Q: The target is UPF0122 protein DEO89_03575, from Eubacteriales.

Target sequence: MDEIVRLSYLYDFYGPLLKEKQRQIFENYVLDDYSLSEIAGEYGMTRQGVHDIVKRSSEKLEEYESKLKLYRRFQGARERLEKVEELVRGEDLQNAEKIRSLTHEVYEML

Starting nanobody, numbered sequentially along the chain: QVQLQESGGGLVQAGGSLRLSCAASGSISSIDEAGWYRQAPGKQREFVAISAHGIPLYAGSVKGRFTISRDNAKNTVYLQMNSLEPEDTAVYYCNVEIDDKRYWGQGTQVTVSA

Here is the predicted structure of the unmutated complex.
């Protein structure tokens, strides 16, 4: 999986838990696609200083995920809903039990 | 240098409630994150609750029963524990993160009898 894509999801769940400066710099890098050099110029920092903040912020987001598992639960729920969508597209009445089972699993994951 | 003092632990019957307090003193600029962890005998320390920038998050085993809160004016962190179960028996530790440094308290014993 693309590391930037993963970090974007973790940020959606845990971004408000970061310190404000860390959050702003992380958003610029991960969500707004600014280079480390552009961010460094904006904040009056060195490029290495910006890199260190992004690294520490990424580590913090992973630490929260290790404790709370919100992204892992989201992935599990999404995968089950994708299977439901495929079964519904088939319009087969025998899929009703599979759909019911998958939707129940999603409910229990939340 | 920051010091943490937990209080409010003790013995309680199952179904009861306790409120833990964690008072921070010393050179405190701001508390970036506050948390509660617990360690039962023979087990590893486990996450219970955190509060960062006004947002509380809980371990699944305590969600709905425990509430973390903070009084920033007093630099004190609380854990309200309701509907206690014998499985909640542990030493409870608070910690805080200030200026990228993490500080731990000495712990307070919580014992829940059947």
């Amino acid at each position: 999986m693309d590391e930037i894509v993963r970090l974007s999801y973790l940020y959606d769940f845990y971004g408000p838990l970061l310190k404000e400066k860390q959050r702003q710099i992380f958003e610029n890098y991960v969500l707004d696609d600014y280079s480390l050099s552009e961010i460094a110029g904006e904040y009056g920092m060195t490029r290495q200083g910006v890199h260190d903040i992004v690294k520490r912020s990424s580590e913090k987001l992973e630490e929260y995920e290790s404790k709370l598992k919100l992204y892992r639960r989201f992935q599990g729920a999404r995968e089950r809903l994708e299977k439901v969508e495929e079964l519904v597209r088939g319009e087969d009445l025998q899929n009703a039990e599979k759909i019911r089972s998958l939707t129940h699993e999603v409910y229990e994951m939340l | 240098q920051v010091q943490l003092q937990e209080s409010g632990g003790g013995l309680v019957q199952a179904g009861g409630s306790l409120r833990l307090s964690c008072a921070a003193s010393g050179s405190i600029s701001s508390i970036d994150e506050a948390g509660w962890y617990r360690q039962a005998p023979g087990k590893q320390r486990e996450f219970v609750a955190i509060s960062a920038h006004g947002i509380p998050l809980y371990a699944g085993s305590v969600k709905g029963r425990f509430t973390i809160s903070r009084d920033n004016a007093k630099n004190t962190v609380y854990l309200q524990m309701n509907s206690l179960e014998p499985e909640d028996t542990a030493v409870y530790y608070c910690n805080v993160e200030i200026d990228d440094k993490r500080y731990w308290g000495q712990g307070t014993q919580v014992t829940v009898s059947a």

All structures and binding effects here are predictions from modelled interfaces, not measurements.

The first round makes Asp32→Ser in the binder's CDR1 and Arg102→Ile in CDR3. Asp32 forms a salt bridge with the target's Lys19, while Arg102 pairs with its Glu63 but sits near the like-charged Lys60. What happens?

A: The variant ranks lower than the parent, here the starting design, and has no reliable placement on the target. Losing the charge pairs may outweigh any relief from repulsion, though neither substitution can be singled out.

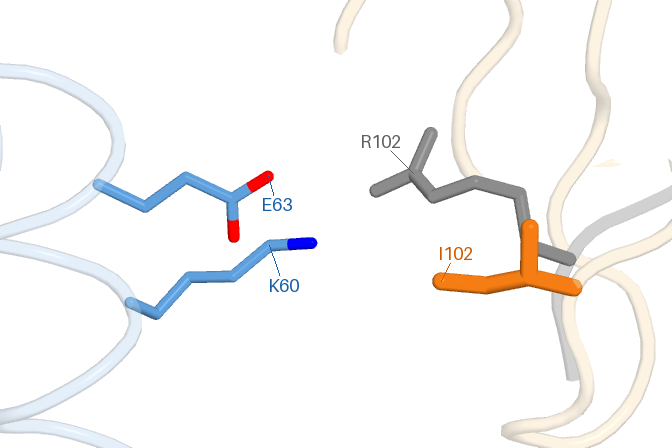
Arg102→Ile near Lys60 and Glu63, with the old side chain gray, the new one orange and the target's residues blue. These views use one predicted model apiece and draw its polar contacts as dashes; the discussion ignores those that don't recur across predictions.

Q: Next come Ile55→Leu and Leu57→Pro in CDR2. Ile55 rests against the target's Pro16 and Leu17, and Leu57 against its Leu17 and Leu68. How do they fare?

A: Computed binding is essentially unchanged, so the parent stays. Leu55 only grazes the target's Leu17, Pro57 keeps the old contacts, and the binder's His53 picks up the target's Leu18. This nonpolar patch seems to tolerate some reshaping.

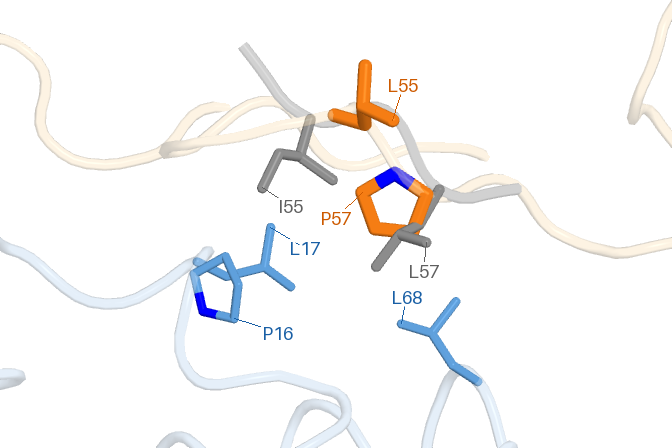
Ile55→Leu and Leu57→Pro beside the target's Pro16, Leu17 and Leu68.

Q: What about Ala52→Tyr with Asp100→Glu? Ala52, in CDR2, lies against the target's Leu17, and Asp100, in CDR3, pairs with its Lys19.

A: The predicted effect is strongly negative, and the binder's position becomes uncertain. An aromatic ring may not fit where a methyl group sat, but the longer acid could also contribute.

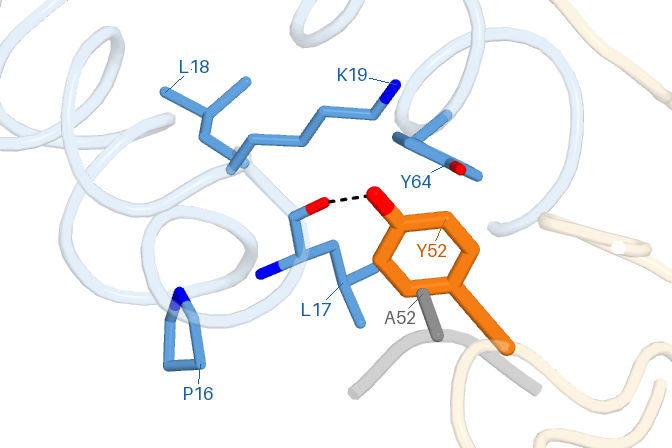
Ala52→Tyr among the target's Pro16, Leu17, Leu18, Lys19 and Tyr64.

Q: Asp32→Gln replaces the CDR1 acid paired with the target's Lys19, and Asp99→Glu alters a CDR3 residue with no steady contact. What is the result?

A: This pair comes out behind in the prediction, without a dependable pose. Glutamine can hydrogen-bond but carries no charge, so the lost salt bridge is a plausible cause, although it is not tested alone.

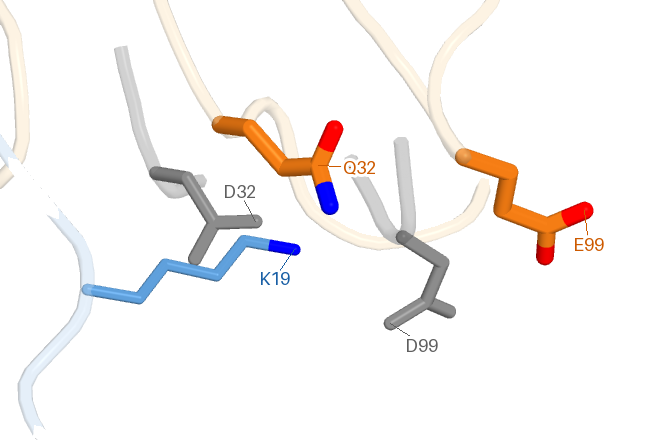
Asp32→Gln and Asp99→Glu, shown with the target's Lys19.

Q: Glu97, in CDR3, makes a salt bridge with the target's Lys60. What does Glu97→Asn do by itself?

A: Computed binding goes down sharply, and no trustworthy arrangement emerges. Asparagine is both shorter and neutral, which suggests that the target's Lys60 needs an acid that can reach it.

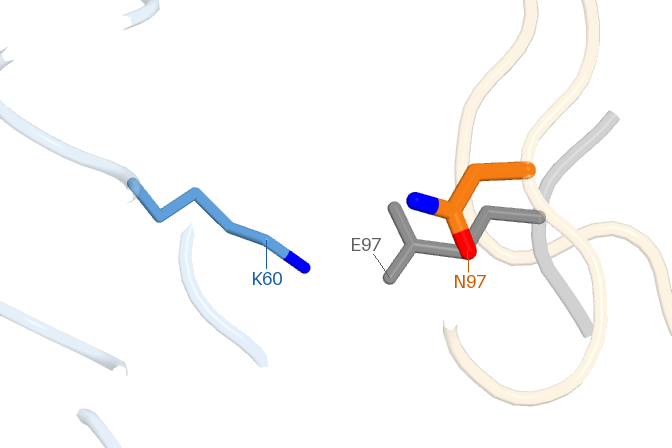
Glu97→Asn next to the target's Lys60.

Q: Back in CDR2, the round combines Pro56→Ala and Leu57→Met. Pro56 has no lasting contact, while Leu57 touches the target's Leu17 and Leu68. Where does that land?

A: It ranks higher and becomes the parent. Met57 keeps both leucines and also reaches the target's Tyr14, while Ala56 still makes no steady contact. The long, flexible methionine may cover the nonpolar patch better, but removing proline could also help the loop settle.

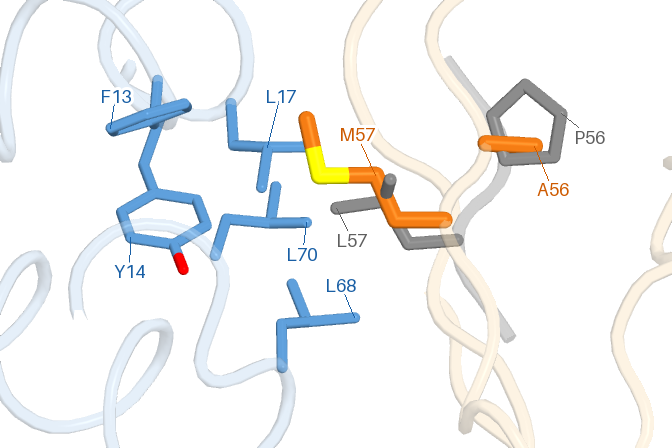
Pro56→Ala and Leu57→Met with the target's Phe13, Tyr14, Leu17, Leu68 and Leu70.

Q: That parent now receives Ile50→Arg and Ile55→Val, both in CDR2. Ile50 leans on the target's Tyr64, and Ile55 on its Pro16 and Leu17. What follows?

A: The variant falls far behind in the prediction and cannot be placed with confidence. Arginine brings a long, positive side chain to a nonpolar contact near the target's Lys60, making it the likelier culprit, though this round cannot separate the two.

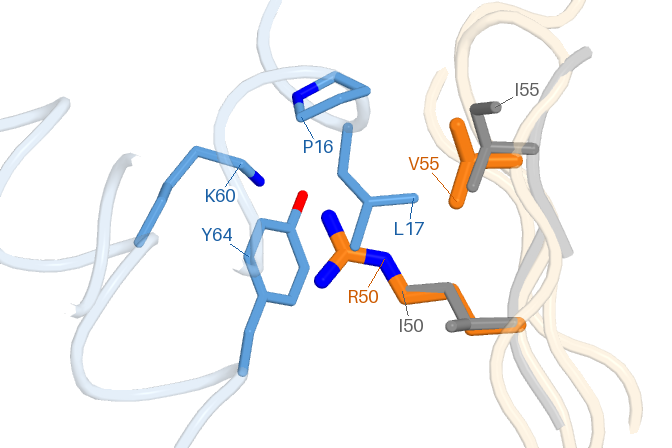
Ile50→Arg and Ile55→Val laid onto the parent's pose, with the target's Pro16, Leu17, Lys60 and Tyr64.

Q: In CDR1, Glu33 forms a salt bridge with the target's Lys60 and a hydrogen bond to its Tyr64. How does Glu33→Ser compare?

A: It ranks much lower, with no settled binding mode. Serine is uncharged and probably too short to reach either partner. Together with the result at binder position 97, this points to the target's Lys60 as an anchor.

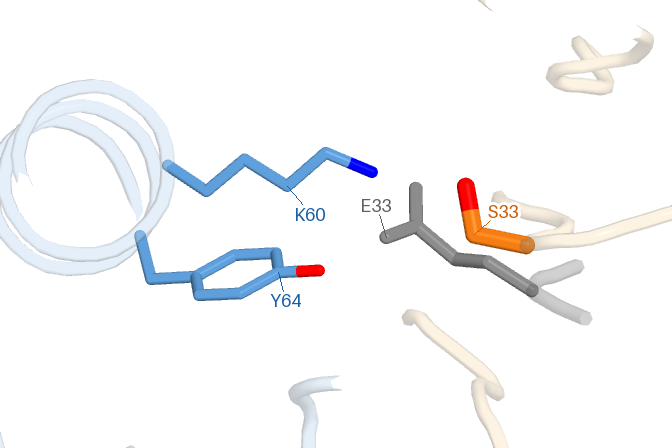
Glu33→Ser facing the target's Lys60 and Tyr64.

Q: Now Ala52→Gln goes with Asp100→Glu. Ala52 touches the target's Leu17, and in this parent Asp100 bridges to its Lys19 and Arg56. What is predicted?

A: Computed binding goes down. Gln52 only brushes the target's Leu17, Lys19 and Tyr64, and Glu100 hardly meets Lys19. The binder's Asp32 and Glu97 also lose their salt bridges, so the added length may push the surfaces out of register.

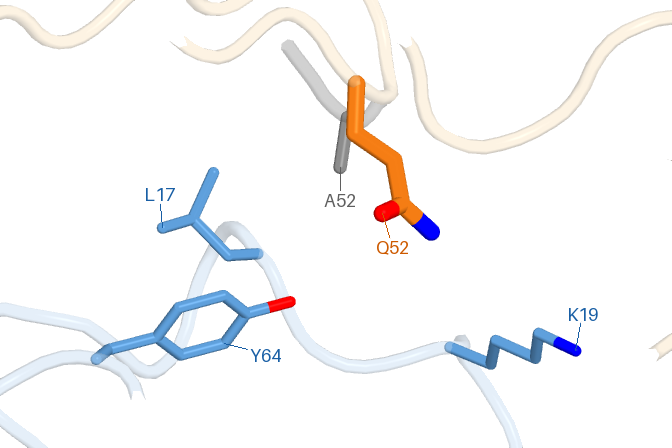
Ala52→Gln near the target's Leu17, Lys19 and Tyr64.

Q: And Asp100→His alone, replacing the acid that pairs with the target's Lys19 and Arg56?

A: The ranking is about level, and the parent is kept. His100 makes only glancing contact with the target's Arg56. The target's Glu63 gains a salt bridge with the binder's Arg102 but also lies near the like-charged Glu33. Asp100's bridges appear dispensable, or at least replaceable.

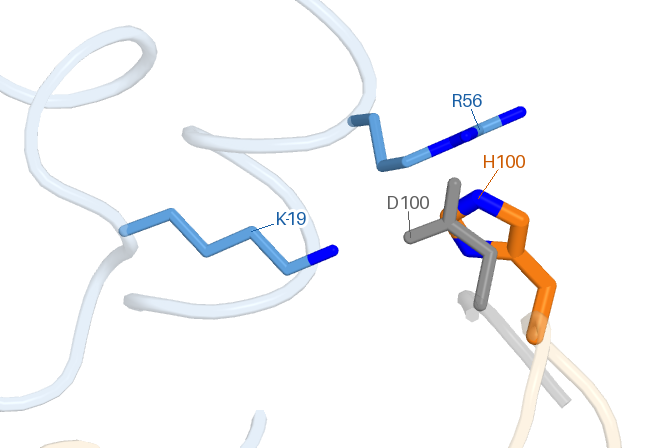
Asp100→His with the target's Lys19 and Arg56.

Q: The next round pairs Glu97→Lys with Asp100→Glu. Here Glu97 bridges to the target's Arg56 and Lys60, and Asp100 to its Lys19 and Arg56. How does it rank?

A: Far lower, and the pose is unresolved. Lysine puts a positive charge opposite positive target residues, so repulsion is the likely reason, though Glu100 may share the cost.

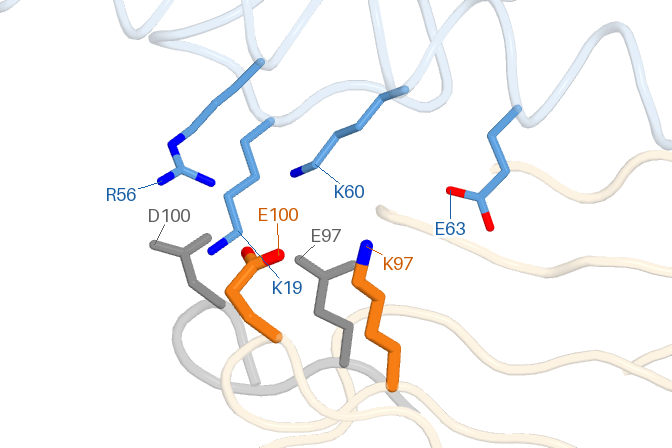
Glu97→Lys and Asp100→Glu among the target's Lys19, Arg56, Lys60 and Glu63.

Q: What does Ile55→Val do alone, at the spot touching the target's Pro16 and Leu17?

A: It comes out ahead in the prediction and is carried forward as the parent. Val55 keeps both contacts, while the binder's Asp100 loses its bridge to the target's Lys19. The contacts do not explain the gain, though the smaller side chain may fit more easily. The result also points to Arg50 as the problem in the earlier pairing.

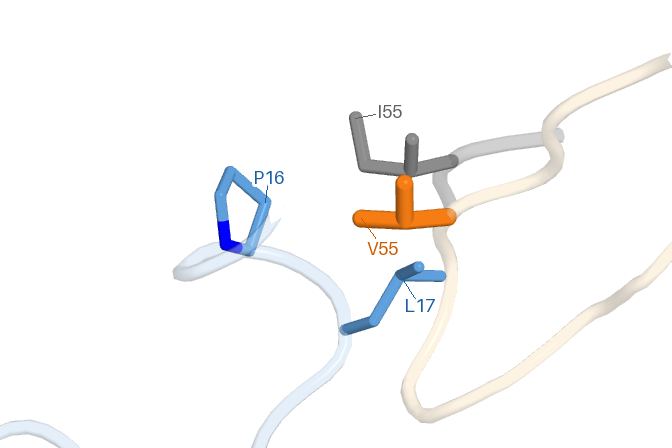
Ile55→Val against the target's Pro16 and Leu17.

Q: Then come Ala52→Val and Glu97→Asp. Ala52 meets the target's Leu17, and Glu97 pairs with its Lys60. What is their effect?

A: The predicted effect is heavily negative. Both of those contacts survive, but the binder's His53 loses the target's Leu18, and Val55 loses its Pro16. Extra bulk could lift CDR2 away, or the shorter acid could pull the binder out of position.

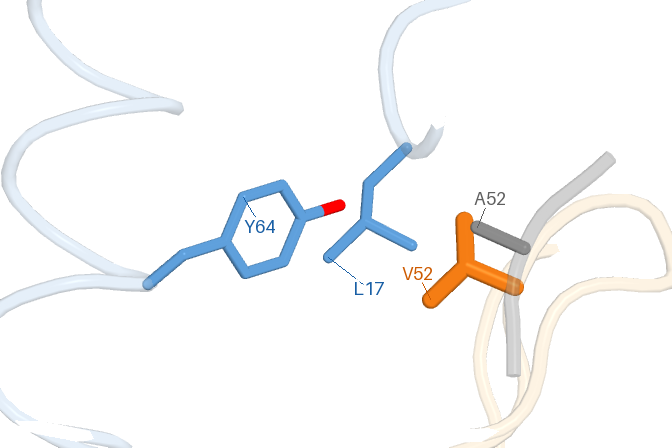
Ala52→Val beside the target's Leu17 and Tyr64.

Q: His53→Gln and Ala59→Ile both lie in CDR2. His53 rests on the target's Leu18 and Lys19, and Ala59 just grazes its Leu68. What comes of them?

A: Computed binding goes up, making this the new parent. Gln53 holds the same contacts, and Ile59 lightly touches the target's Lys67 and Leu68. Glutamine may suit the target's loop better, or isoleucine may add a little nonpolar cover, but such similar contacts leave the cause open.

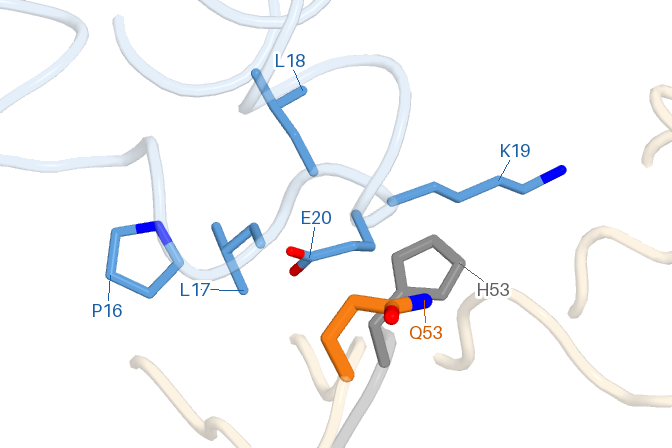
His53→Gln with the target's Pro16, Leu17, Leu18, Lys19 and Glu20.

Q: How about Ala52→Met with Glu97→Pro, again changing the residues that meet the target's Leu17 and Lys60, respectively?

A: The design ranks far below the parent and finds no convincing pose. Proline removes the charge and constrains the CDR3 backbone, while methionine may crowd the target's Leu17. Either could be responsible.

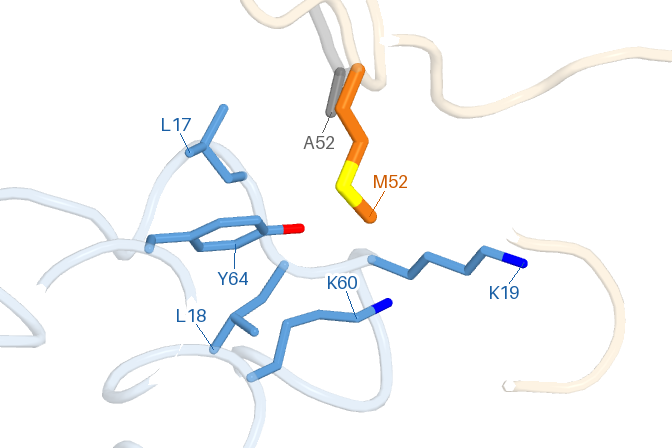
Ala52→Met amid the target's Leu17, Leu18, Lys19, Lys60 and Tyr64.

Q: Asp32→Ser and Glu97→Arg replace the acids paired with the target's Lys19 and Lys60. What does the prediction show?

A: A large drop in computed binding. The binder adopts a different pose, in which Arg97 pairs with the target's Asp12 and Ser32 has no steady partner. Losing one acid and reversing the other's charge probably undoes the original fit, and the new bridge does not make up for it.

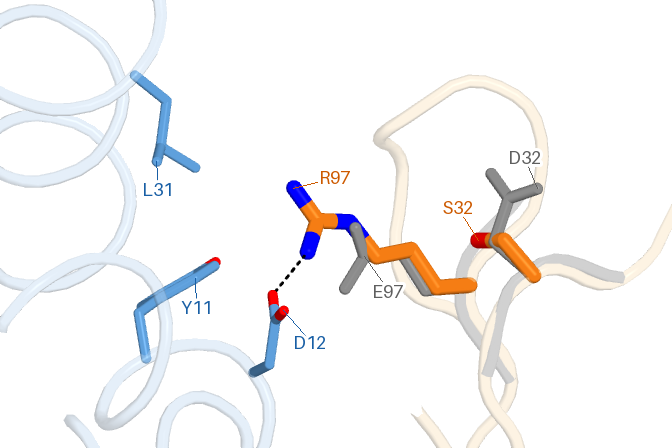
Asp32→Ser and Glu97→Arg, with the old binder laid onto the new pose, near the target's Tyr11, Asp12 and Leu31.

Q: What does Ala52→Gln do on its own, where alanine sits against the target's Leu17?

A: It comes out behind in the prediction, so the parent stands. Gln52 hydrogen-bonds to the backbone of the target's Leu17, but that apparently does not repay the cost of fitting a larger, polar group there.

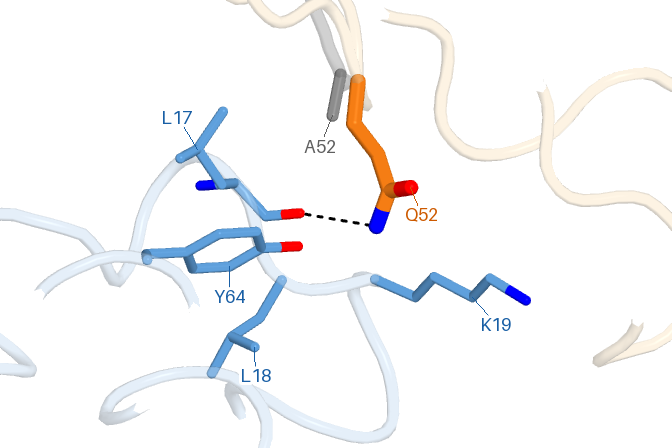
Ala52→Gln with the target's Leu17, Leu18, Lys19 and Tyr64.

Q: Which design is best overall?

A: The one carrying His53→Gln, Ile55→Val, Pro56→Ala, Leu57→Met and Ala59→Ile, all in CDR2. It ranks far higher than the start, and its predicted interface is moderately confident.

Final sequence: QVQLQESGGGLVQAGGSLRLSCAASGSISSIDEAGWYRQAPGKQREFVAISAQGVAMYIGSVKGRFTISRDNAKNTVYLQMNSLEPEDTAVYYCNVEIDDKRYWGQGTQVTVSA

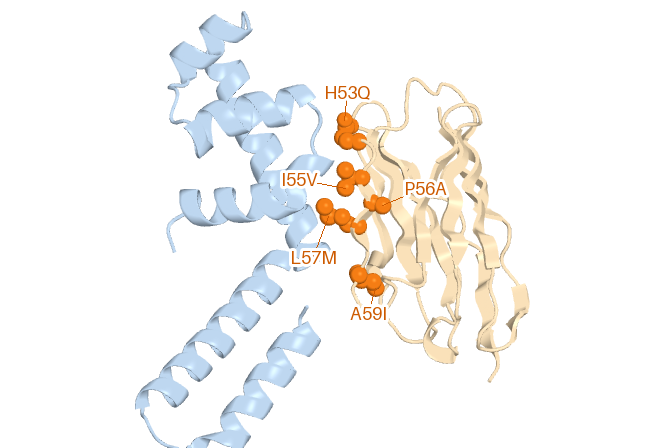
The final complex, with the target pale blue, the binder pale orange and side chains that differ from the start as orange spheres.

Q: What does this target want from a binder?

A: The predictions favor acids facing its lysines, alongside a closely fitted nonpolar surface. The binder's Glu33 and Glu97 both engage the target's Lys60, with Glu33 also bonding to Tyr64, and single neutral replacements at either position rank far lower. The binder's Asp32, opposite the target's Lys19, looks worth keeping, though it is only changed in pairs. Asp100 can give way to histidine with little predicted effect.

For the nonpolar surface, the predictions favor binder Ile50 on the target's Tyr64, a small Ala52 on Leu17, a compact Val55 on Pro16 and Leu17, and Met57 spanning Tyr14, Leu17 and Leu68. The binder's Gln53 covers the target's Leu18 and Lys19, while its framework Tyr37 and Phe47, never varied, meet the region of Lys67 and Leu68. Ala56 and Met57 are supported only as a pair, as are Gln53 and Ile59.

The predictions argue against positive charge at binder positions 50 and 97, and against removing the glutamates that face the target's Lys60. They also disfavor enlarging position 52, since every variant that does so ranks lower, even one that gains a hydrogen bond.